Q: The target is a GGDEF domain-containing protein from Burkholderiaceae, possibly a single domain of it.

Target sequence: MLSLLFIDIDHFKAYNDHYGHQTGDEALRAVAHCISTTCIGRPGDHVARYGGEEFVALLPETGTDGALFVAERVRRAIQDLHLEHVNSPFGHVTVSIGVSTTGDRGITDACALVKAADDAVYQAKELGRNRVCTATLHDARHAAGTAGPSAQRHAGETRPATLANTENQQG

Starting minibinder: MSVLEKVIKEILKNEDKELILELLIIIVKKDPDILEIEFKSGVILLYPAKKVKKKKKKEKENSVVIDAEEFRKLLEEQLKKVKQ

Predicted starting complex, target first:
């Protein structure tokens, strides 16, 4: 199995517009170093590419769960750089990451793998940025199977929804 | 062994080598004109290189600066051999 991560810096045009391109280039280098450092901490080959503010990591012999783990580590590591970004709602530089993996439904070749990762980045941005999304399909397995949230759903869940209004009854 | 030879050798060792080569070709097509390739502990990193042309290529043991077109052609040659 092989996984692809597309990593995009959130609000980077606004970053450059405010801080200037020299500072933007420094941020790109810091992000790149952070991605490289995170990848060195895990075995495996991967590739990171810059296309302005885009980075790509290629994780051989890595399935979806492993790729999500690495992607979340990368996202957190970049967030923890605390690079000031006054025009970001997060206050600092963050990234949105899309993950795609060979063998996922609808992913049959290199072009499909790239498009799925791009779509996943777009979804991460649509959901509010600063997050990781997988190549999303309308896939019942994502909703039904592993969400076993919980096998503890019936065990840990005690919603007080039934009695919440008692206190407001004073009328 | 040069950085490019190390990169190619590592790619060809993977059972997914054909897919990896195809992905890299797609990725490099979207790149700026010049790339810095760093290879370290089995990790391949591609950086866009600015127009700082003090040293062109093969200047370090773990990285090399190369024209993106040249790298793409190398990858395409390797892909062609793999598909035989």
């Amino acid at each position: 199995m092989l996984s692809l991560l597309f990593i995009d810096i959130d609000h980077f045009k606004a970053y450059n517009d405010h801080y200037g391109h020299q500072t933007g280039d420094e941020a790109l280098r810091a992000v790149a170093h952070c991605i490289s450092t995170t990848c060195i901490g895990r075995p495996g080959d991967h590739v990171a590419r810059y296309g302005g503010e885009e980075f790509v990591a290629l994780l051989p012999e890595t399935g979806t769960d492993g790729a999500l783990f690495v992607a979340e580590r990368v996202r957190r590591a970049i967030q923890d750089l605390h690079l000031e970004h006054v025009n970001s709602p997060f206050g600092h530089v963050t990234v949105s990451i899309g993950v795609s993996t060979t063998g996922d439904r609808g992913i049959t070749d290199a072009c499909a793998l790239v498009k799925a990762a791009d779509d996943a980045v777009y979804q991460a941005k649509e959901l509010g940025r600063n997050r990781v999304c997988t190549a999303t399909l309308h896939d019942a397995r994502h909703a039904a199977g592993t969400a076993g949230p919980s096998a503890q759903r019936h065990a840990g869940e005690t919603r007080p929804a039934t009695l919440a209004n008692t206190e407001n009854q004073q009328g | 062994m040069s950085v490019l030879e190390k990169v190619i050798k590592e790619i060809l060792k993977n059972e997914d080598k054909e897919l990896i080569l195809e992905l890299l070709i797609i990725i490099v097509k979207k790149d700026p004109d010049i790339l810095e390739i760093e290879f370290k502990s089995g990790v391949i990193l591609l950086y866009p290189a600015k127009k700082v042309k003090k040293k062109k290529k093969k200047e370090k043991e773990n990285s090399v600066v190369i024209d993106a077109e040249e790298f793409r052609k190398l990858l395409e040659e390797q892909l062609k051999k793999v598909k035989q």

A: The structures and binding effects described here all come from prediction, not measurement.

Q: What does D16E/L46K do in the first trial?

A: It ranks far lower, so the parent sequence stays. The binder's Asp16, in a loop, grazes target Met1 and Leu2, while its Leu46, on the second strand, rests against target Ala48 and Arg49. The variant cannot be placed reliably. Lysine may be unwelcome beside a positive arginine, but the edits are not tested separately.

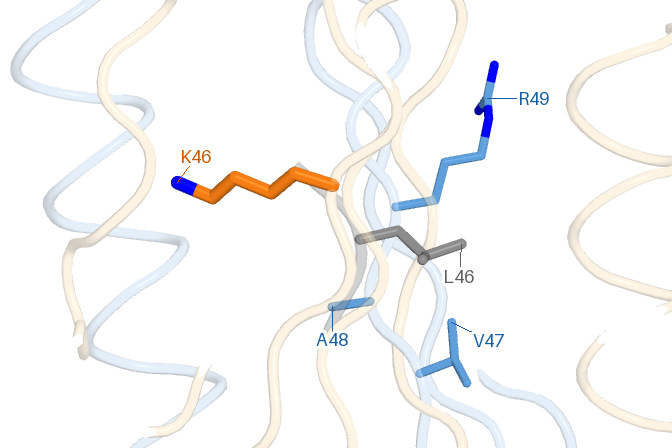
L46K laid onto the earlier pose near target Val47, Ala48 and Arg49, with the old side chain gray, the new one orange and target residues blue. These views use one predicted model apiece and draw its polar contacts as dashes; the text follows the consensus of the predictions, so the two can differ.

Q: What about S41D/L45D?

A: The modelled interaction gets stronger, and this becomes the parent sequence. The binder's loop position 41 goes from no lasting contact to brushing target Pro43. On the strand, Asp45 only skims target Ser36 and Val47, where leucine leaned on Ser36. Such light contacts explain little, though binder Glu10 and Asp16 now settle against target Gly44 and Leu2, respectively.

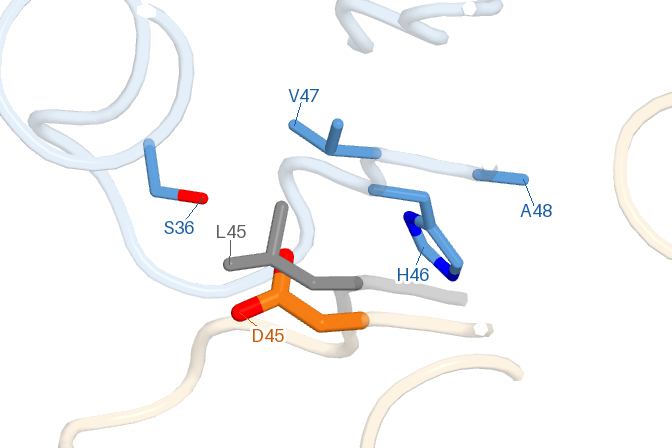
L45D beside target Ser36, His46, Val47 and Ala48.

Q: How does I27R/K50R fare?

A: It ranks lower and is dropped. The binder's Ile27, on the second helix, lies against target Tyr50 and Val56. Arginine keeps both, adding a hydrogen bond from its backbone to Tyr50 and a salt bridge with target Glu54. The binder's loop position 50, previously free, pairs with target Asp25, and binder Asp45 with target Arg49.

However, binder Ile44 loses its backbone bond to target Asp45, Ile26 leaves target Cys111, and Glu10 leaves target Gly44. The salt bridges apparently do not repay those losses.

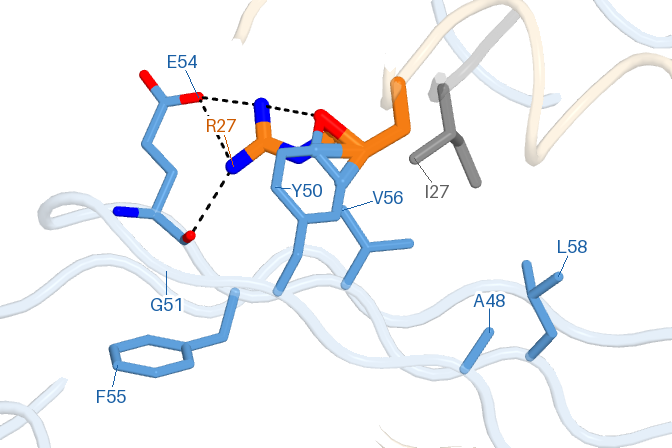
I27R among target residues including Tyr50, Glu54 and Val56.

Q: And E22Y/G42K?

A: The pair is predicted to diminish binding sharply and is not kept. Tyr22, on the binder's second helix, sits more firmly on target Ala110 than glutamate does. But Lys42 loses the loop glycine's backbone hydrogen bond to target Gly44, and the binder repositions, its Glu10 leaving Gly44 and its Asn14 leaving target Pro60. Glycine may allow a backbone shape that lysine resists.

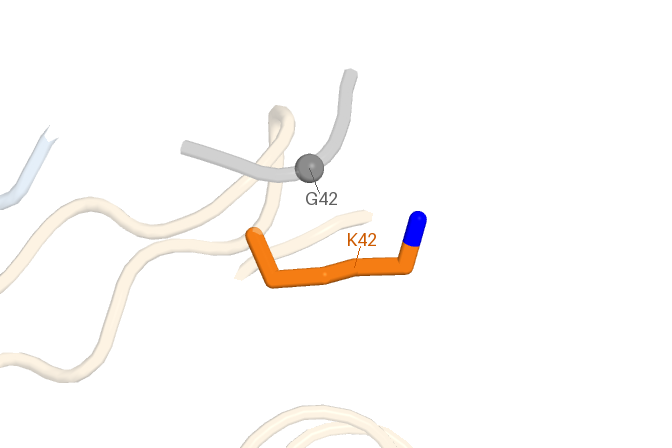
G42K with the old binder laid onto the new pose, and no target residue near enough to draw.

Q: What comes of L19F/I20T/L24A/D31A?

A: This trial ranks far below the parent sequence, which stands. On the binder's second helix, Phe19 extends leucine's contact with target Ala110 to Leu2, Thr102, Asp109 and Leu113. Yet Thr20 loosens isoleucine's hold on target Leu2, and Ala24 gives up leucine's contacts with target His46 and Leu58. Loop position 31 merely grazes target Tyr50 instead of Gly51.

Binder Glu10 and Asn14 gain target His46, but Gly42 loses its backbone bond, and Glu15 nears the like-charged target Glu61. Thinning the helix's hydrophobic face is a plausible cost.

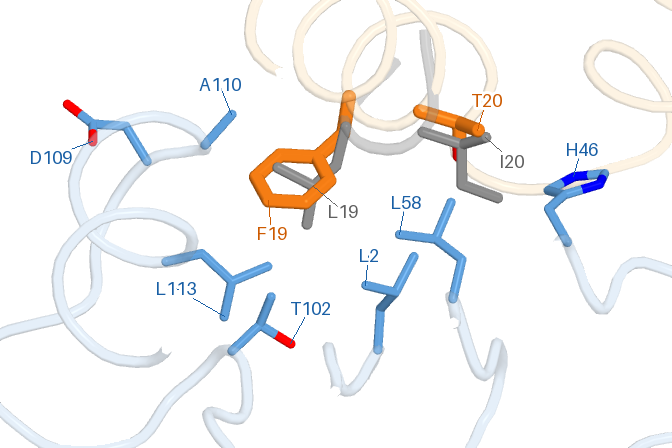
L19F and I20T near target Leu2, Leu58, Ala110 and Leu113.

Q: What happens with L19Y/P48I?

A: It is computed to be unfavorable and is set aside. The binder's Tyr19 reaches beyond target Ala110 to Thr102, Asp109 and Leu113, and hydrogen-bonds to the Asp109 backbone. On the strand, Ile48 meets target Arg49 as proline does. Binder Glu15 again approaches target Glu61, so repulsion may offset the added contacts.

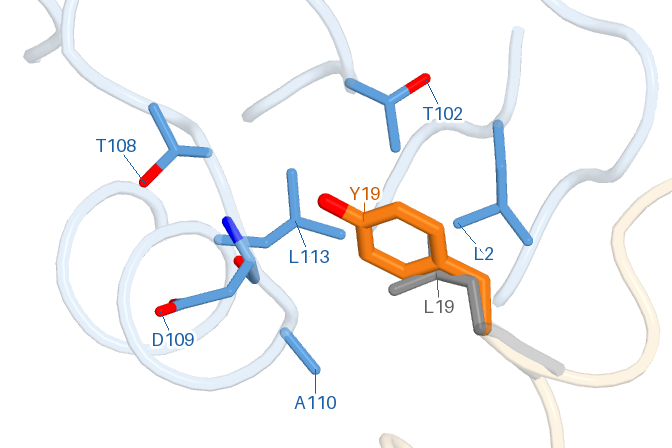
L19Y near target Thr102, Asp109, Ala110 and Leu113.

Q: Where does V43Q/Y47T land?

A: It ranks higher and becomes the parent sequence. Both edits lie on the binder's second strand. Val43 lightly touches target Ile40, Arg42 and Asp45, whereas glutamine brushes Ser36, Ile40, Asp45 and Val47. Thr47 gives up tyrosine's faint contact with target Ala32 and Ser36. These contacts do not explain the gain, but the ring at 47 seems dispensable.

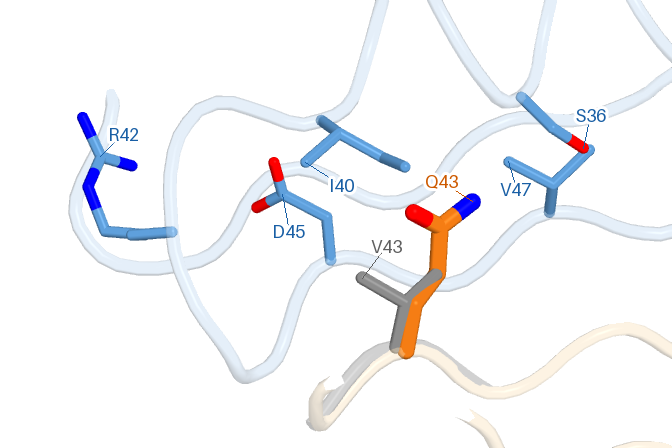
V43Q beside target Ser36, Ile40, Arg42, Asp45 and Val47.

Q: How about D16Y/E22A?

A: The modelled interaction gets weaker, so neither edit stays. The binder's Tyr16 turns light contacts with target Met1, Leu2 and Glu61 into close ones and hydrogen-bonds to the Met1 backbone. Ala22 skims target Ala110, as glutamate does. The contacts offer no clear reason for the decline.

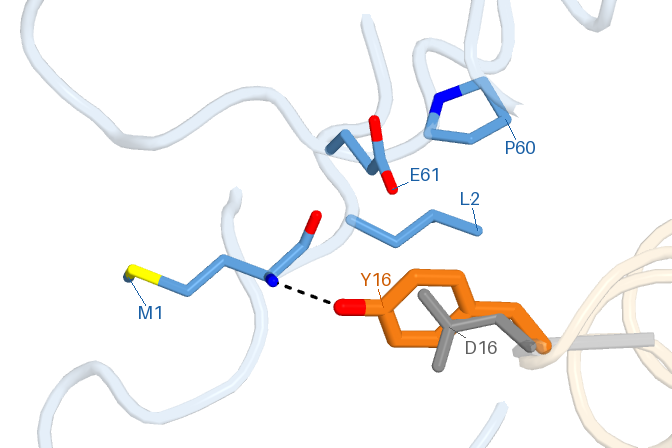
D16Y near target Met1, Leu2, Pro60 and Glu61.

Q: What does L23M/K29Y give?

A: It ranks far lower and is discarded. The binder's Leu23 sits in a hydrophobic patch formed by target Leu58, Ala110 and Leu113. Methionine keeps these and also reaches Leu2 and Leu4. Loop position 29 stays clear of the target with either side chain. Flexible methionine may fit less well than branched leucine, or tyrosine may disturb the binder itself, but the contacts cannot say.

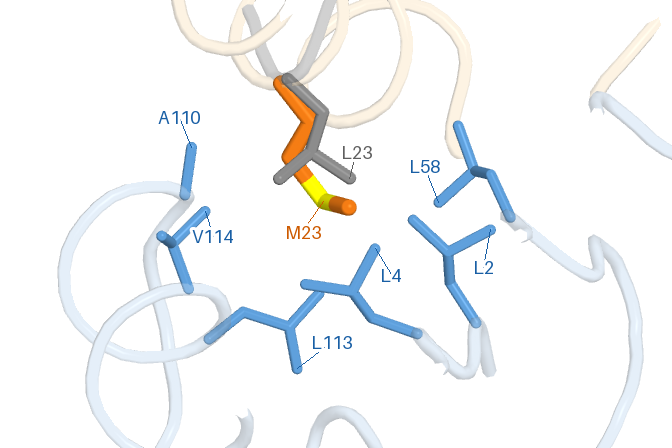
L23M among target residues including Leu2, Leu4, Leu58, Ala110 and Leu113.

Q: And I26A/K29I/G42S/I44V?

A: The set is computed to be strongly unfavorable, and the parent sequence holds. The binder's Ala26 loses isoleucine's helix contacts with target Ala110, Cys111 and Val114, and position 29 remains unengaged. Ser42 loses the backbone bond to target Gly44. Val44 loses both the backbone bonds to target Asp45 and Val47 and the contact with His46. Helix and strand suffer together, so no single edit can be blamed.

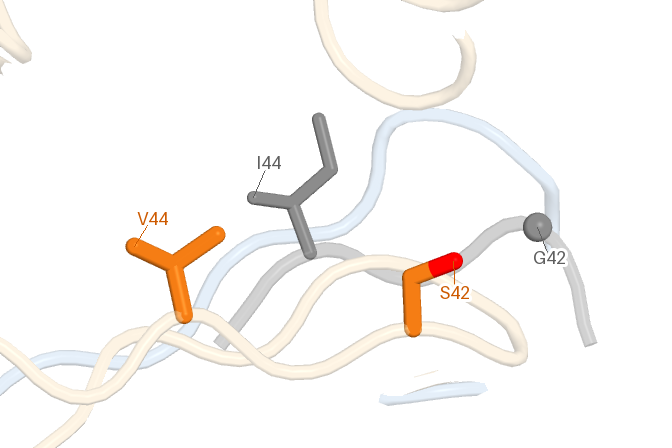
I44V and G42S with the old binder laid onto the new pose, and no target residue near enough to draw.

Q: What is the outcome of E22H/L23A/K29R/D41E?

A: It falls far down the ranking and is not kept. No dependable binding arrangement emerges. In the parent sequence, Glu22 and Asp41 only graze the target and Lys29 stands clear, while Leu23 nestles against target Leu58, Ala110 and Leu113. Alanine would leave a gap there, making L23A the likeliest cause, though that is an inference.

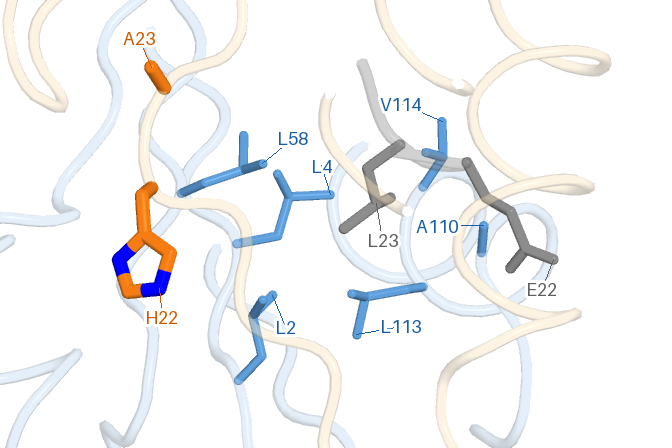
L23A and E22H laid onto the earlier pose, near target Leu58, Ala110 and Leu113.

Q: How does N14A/L46M compare?

A: It is predicted to diminish binding and is dropped. The binder's Ala14, in a loop, loses asparagine's light touch on target Pro60. Leu46 makes backbone bonds with target Val47 and Arg49 and rests on Ala48, but methionine keeps only the Arg49 bond. A branched hydrophobic side chain may seat this strand better.

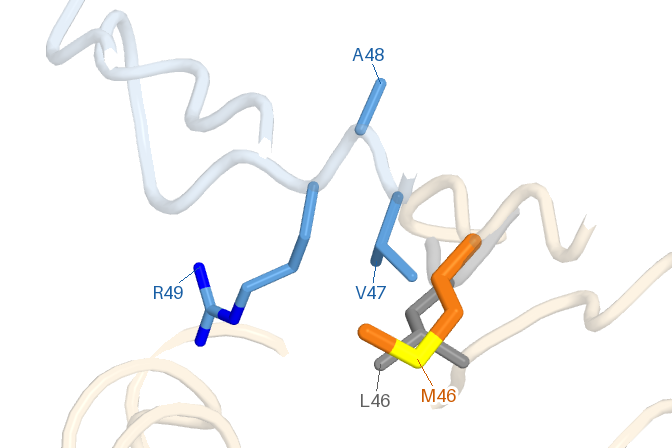
L46M beside target Val47, Ala48 and Arg49.

Q: What follows from K29R/I44D?

A: The modelled interaction gets much weaker, leaving the parent sequence in place. The binder's position 29 still makes no lasting contact. Asp44 loses isoleucine's hold on target Asp45, His46 and Val47, and binder Gly42 and Leu46 lose their backbone bonds too. The binder resettles with its Glu38 bonding to target Ser36 and Val47 and its Lys40 against target Ile40. A negative charge near target Asp45 may disrupt the strand pairing.

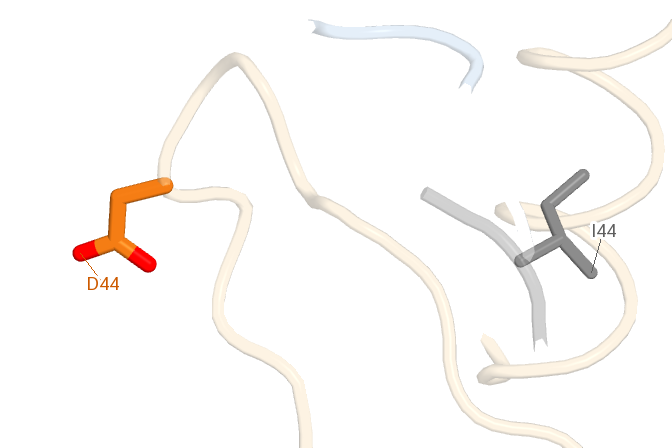
I44D with the old binder laid onto the new pose, and no target residue near enough to draw.

Q: What about E10L/D16Y/K29Y/D41M?

A: It ranks far lower and is not carried forward. On the binder's first helix, Leu10 still grazes target Gly44 but loses glutamate's touch on Pro43. Tyr16 presses on target Met1 and Leu2 without reaching Glu61, Tyr29 stays clear, and Met41 loses aspartate's brush with Pro43. These small changes hardly explain the drop. Replacing four charged residues with less polar ones may simply suit exposed positions poorly.

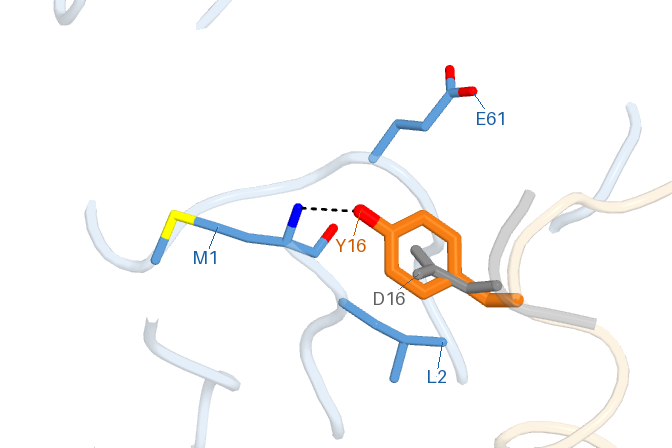
D16Y near target Met1, Leu2 and Glu61.

Q: And Q43L/I44N/D45Y/L46I?

A: The set is predicted to boost binding and becomes the parent sequence. Along the binder's second strand, Leu43 replaces glutamine's light contacts with close ones to target Ser36, Gly41 and Asp45. Asn44 keeps the backbone bonds to target Asp45 and Val47 and the contact with His46, adding a hydrogen bond to that histidine. Tyr45 lies firmly against target Ser36 and Val47, which aspartate only skims. Ile46 preserves leucine's bonds and its contact with target Ala48.

Binder Ile11 and Ile20 also close in on His46. Snugger side chains around an intact strand pairing probably help, though no edit is isolated.

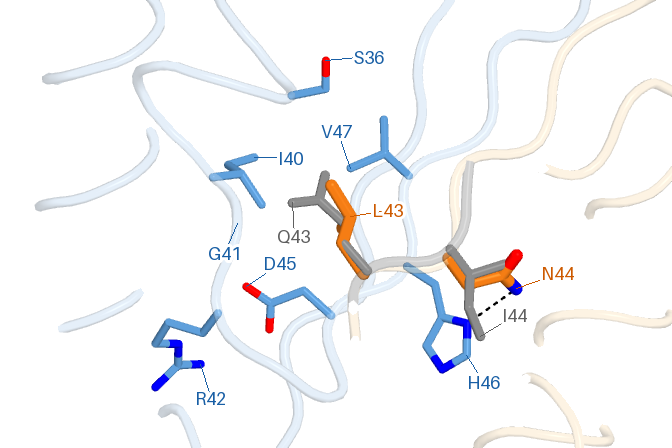
Q43L and I44N beside target residues including Ser36, Gly41, Asp45, His46 and Val47.

Q: Which design is best overall?

A: That last one. It ranks far above the start, with a confidently predicted interface, and carries S41D/V43L/I44N/L45Y/L46I/Y47T.

Final sequence: MSVLEKVIKEILKNEDKELILELLIIIVKKDPDILEIEFKDGLNYITPAKKVKKKKKKEKENSVVIDAEEFRKLLEEQLKKVKQ

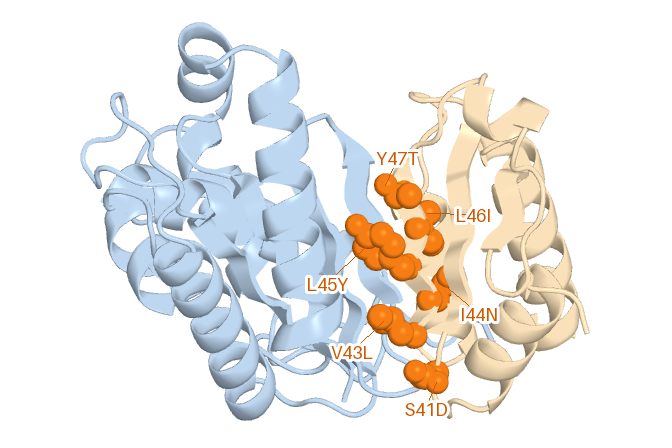
The final complex, with the target pale blue, the binder pale orange and side chains that differ from the start as orange spheres.

Q: What does this target want from a binder?

A: The predictions favor a paired strand beside a hydrophobic helix face. Binder positions 42, 44 and 46 make backbone bonds along target Gly44 to Arg49. The favored residues are glycine at 42, neutral asparagine at 44 to bond with target His46, and branched isoleucine or leucine at 46. Leucine at 43 and tyrosine at 45 cover target Ser36 and its surroundings.

On the helix, the predictions favor leucine or isoleucine at 19, 20, 23, 24, 26 and 27, covering target Leu2, His46, Val56, Leu58, Ala110, Cys111, Leu113 and Val114. The best design also keeps Glu10, bonded to the target Gly44 backbone, and Lys29, which now rests on target Tyr50.

Since every trial combines edits, the warnings are tentative. The predictions argue against shrinking the helix's hydrophobic residues, replacing Gly42, or putting a charge at 44 or 46. Aromatics at 16 or 19 and extra salt bridges add contacts, yet appear only in lower-ranked designs.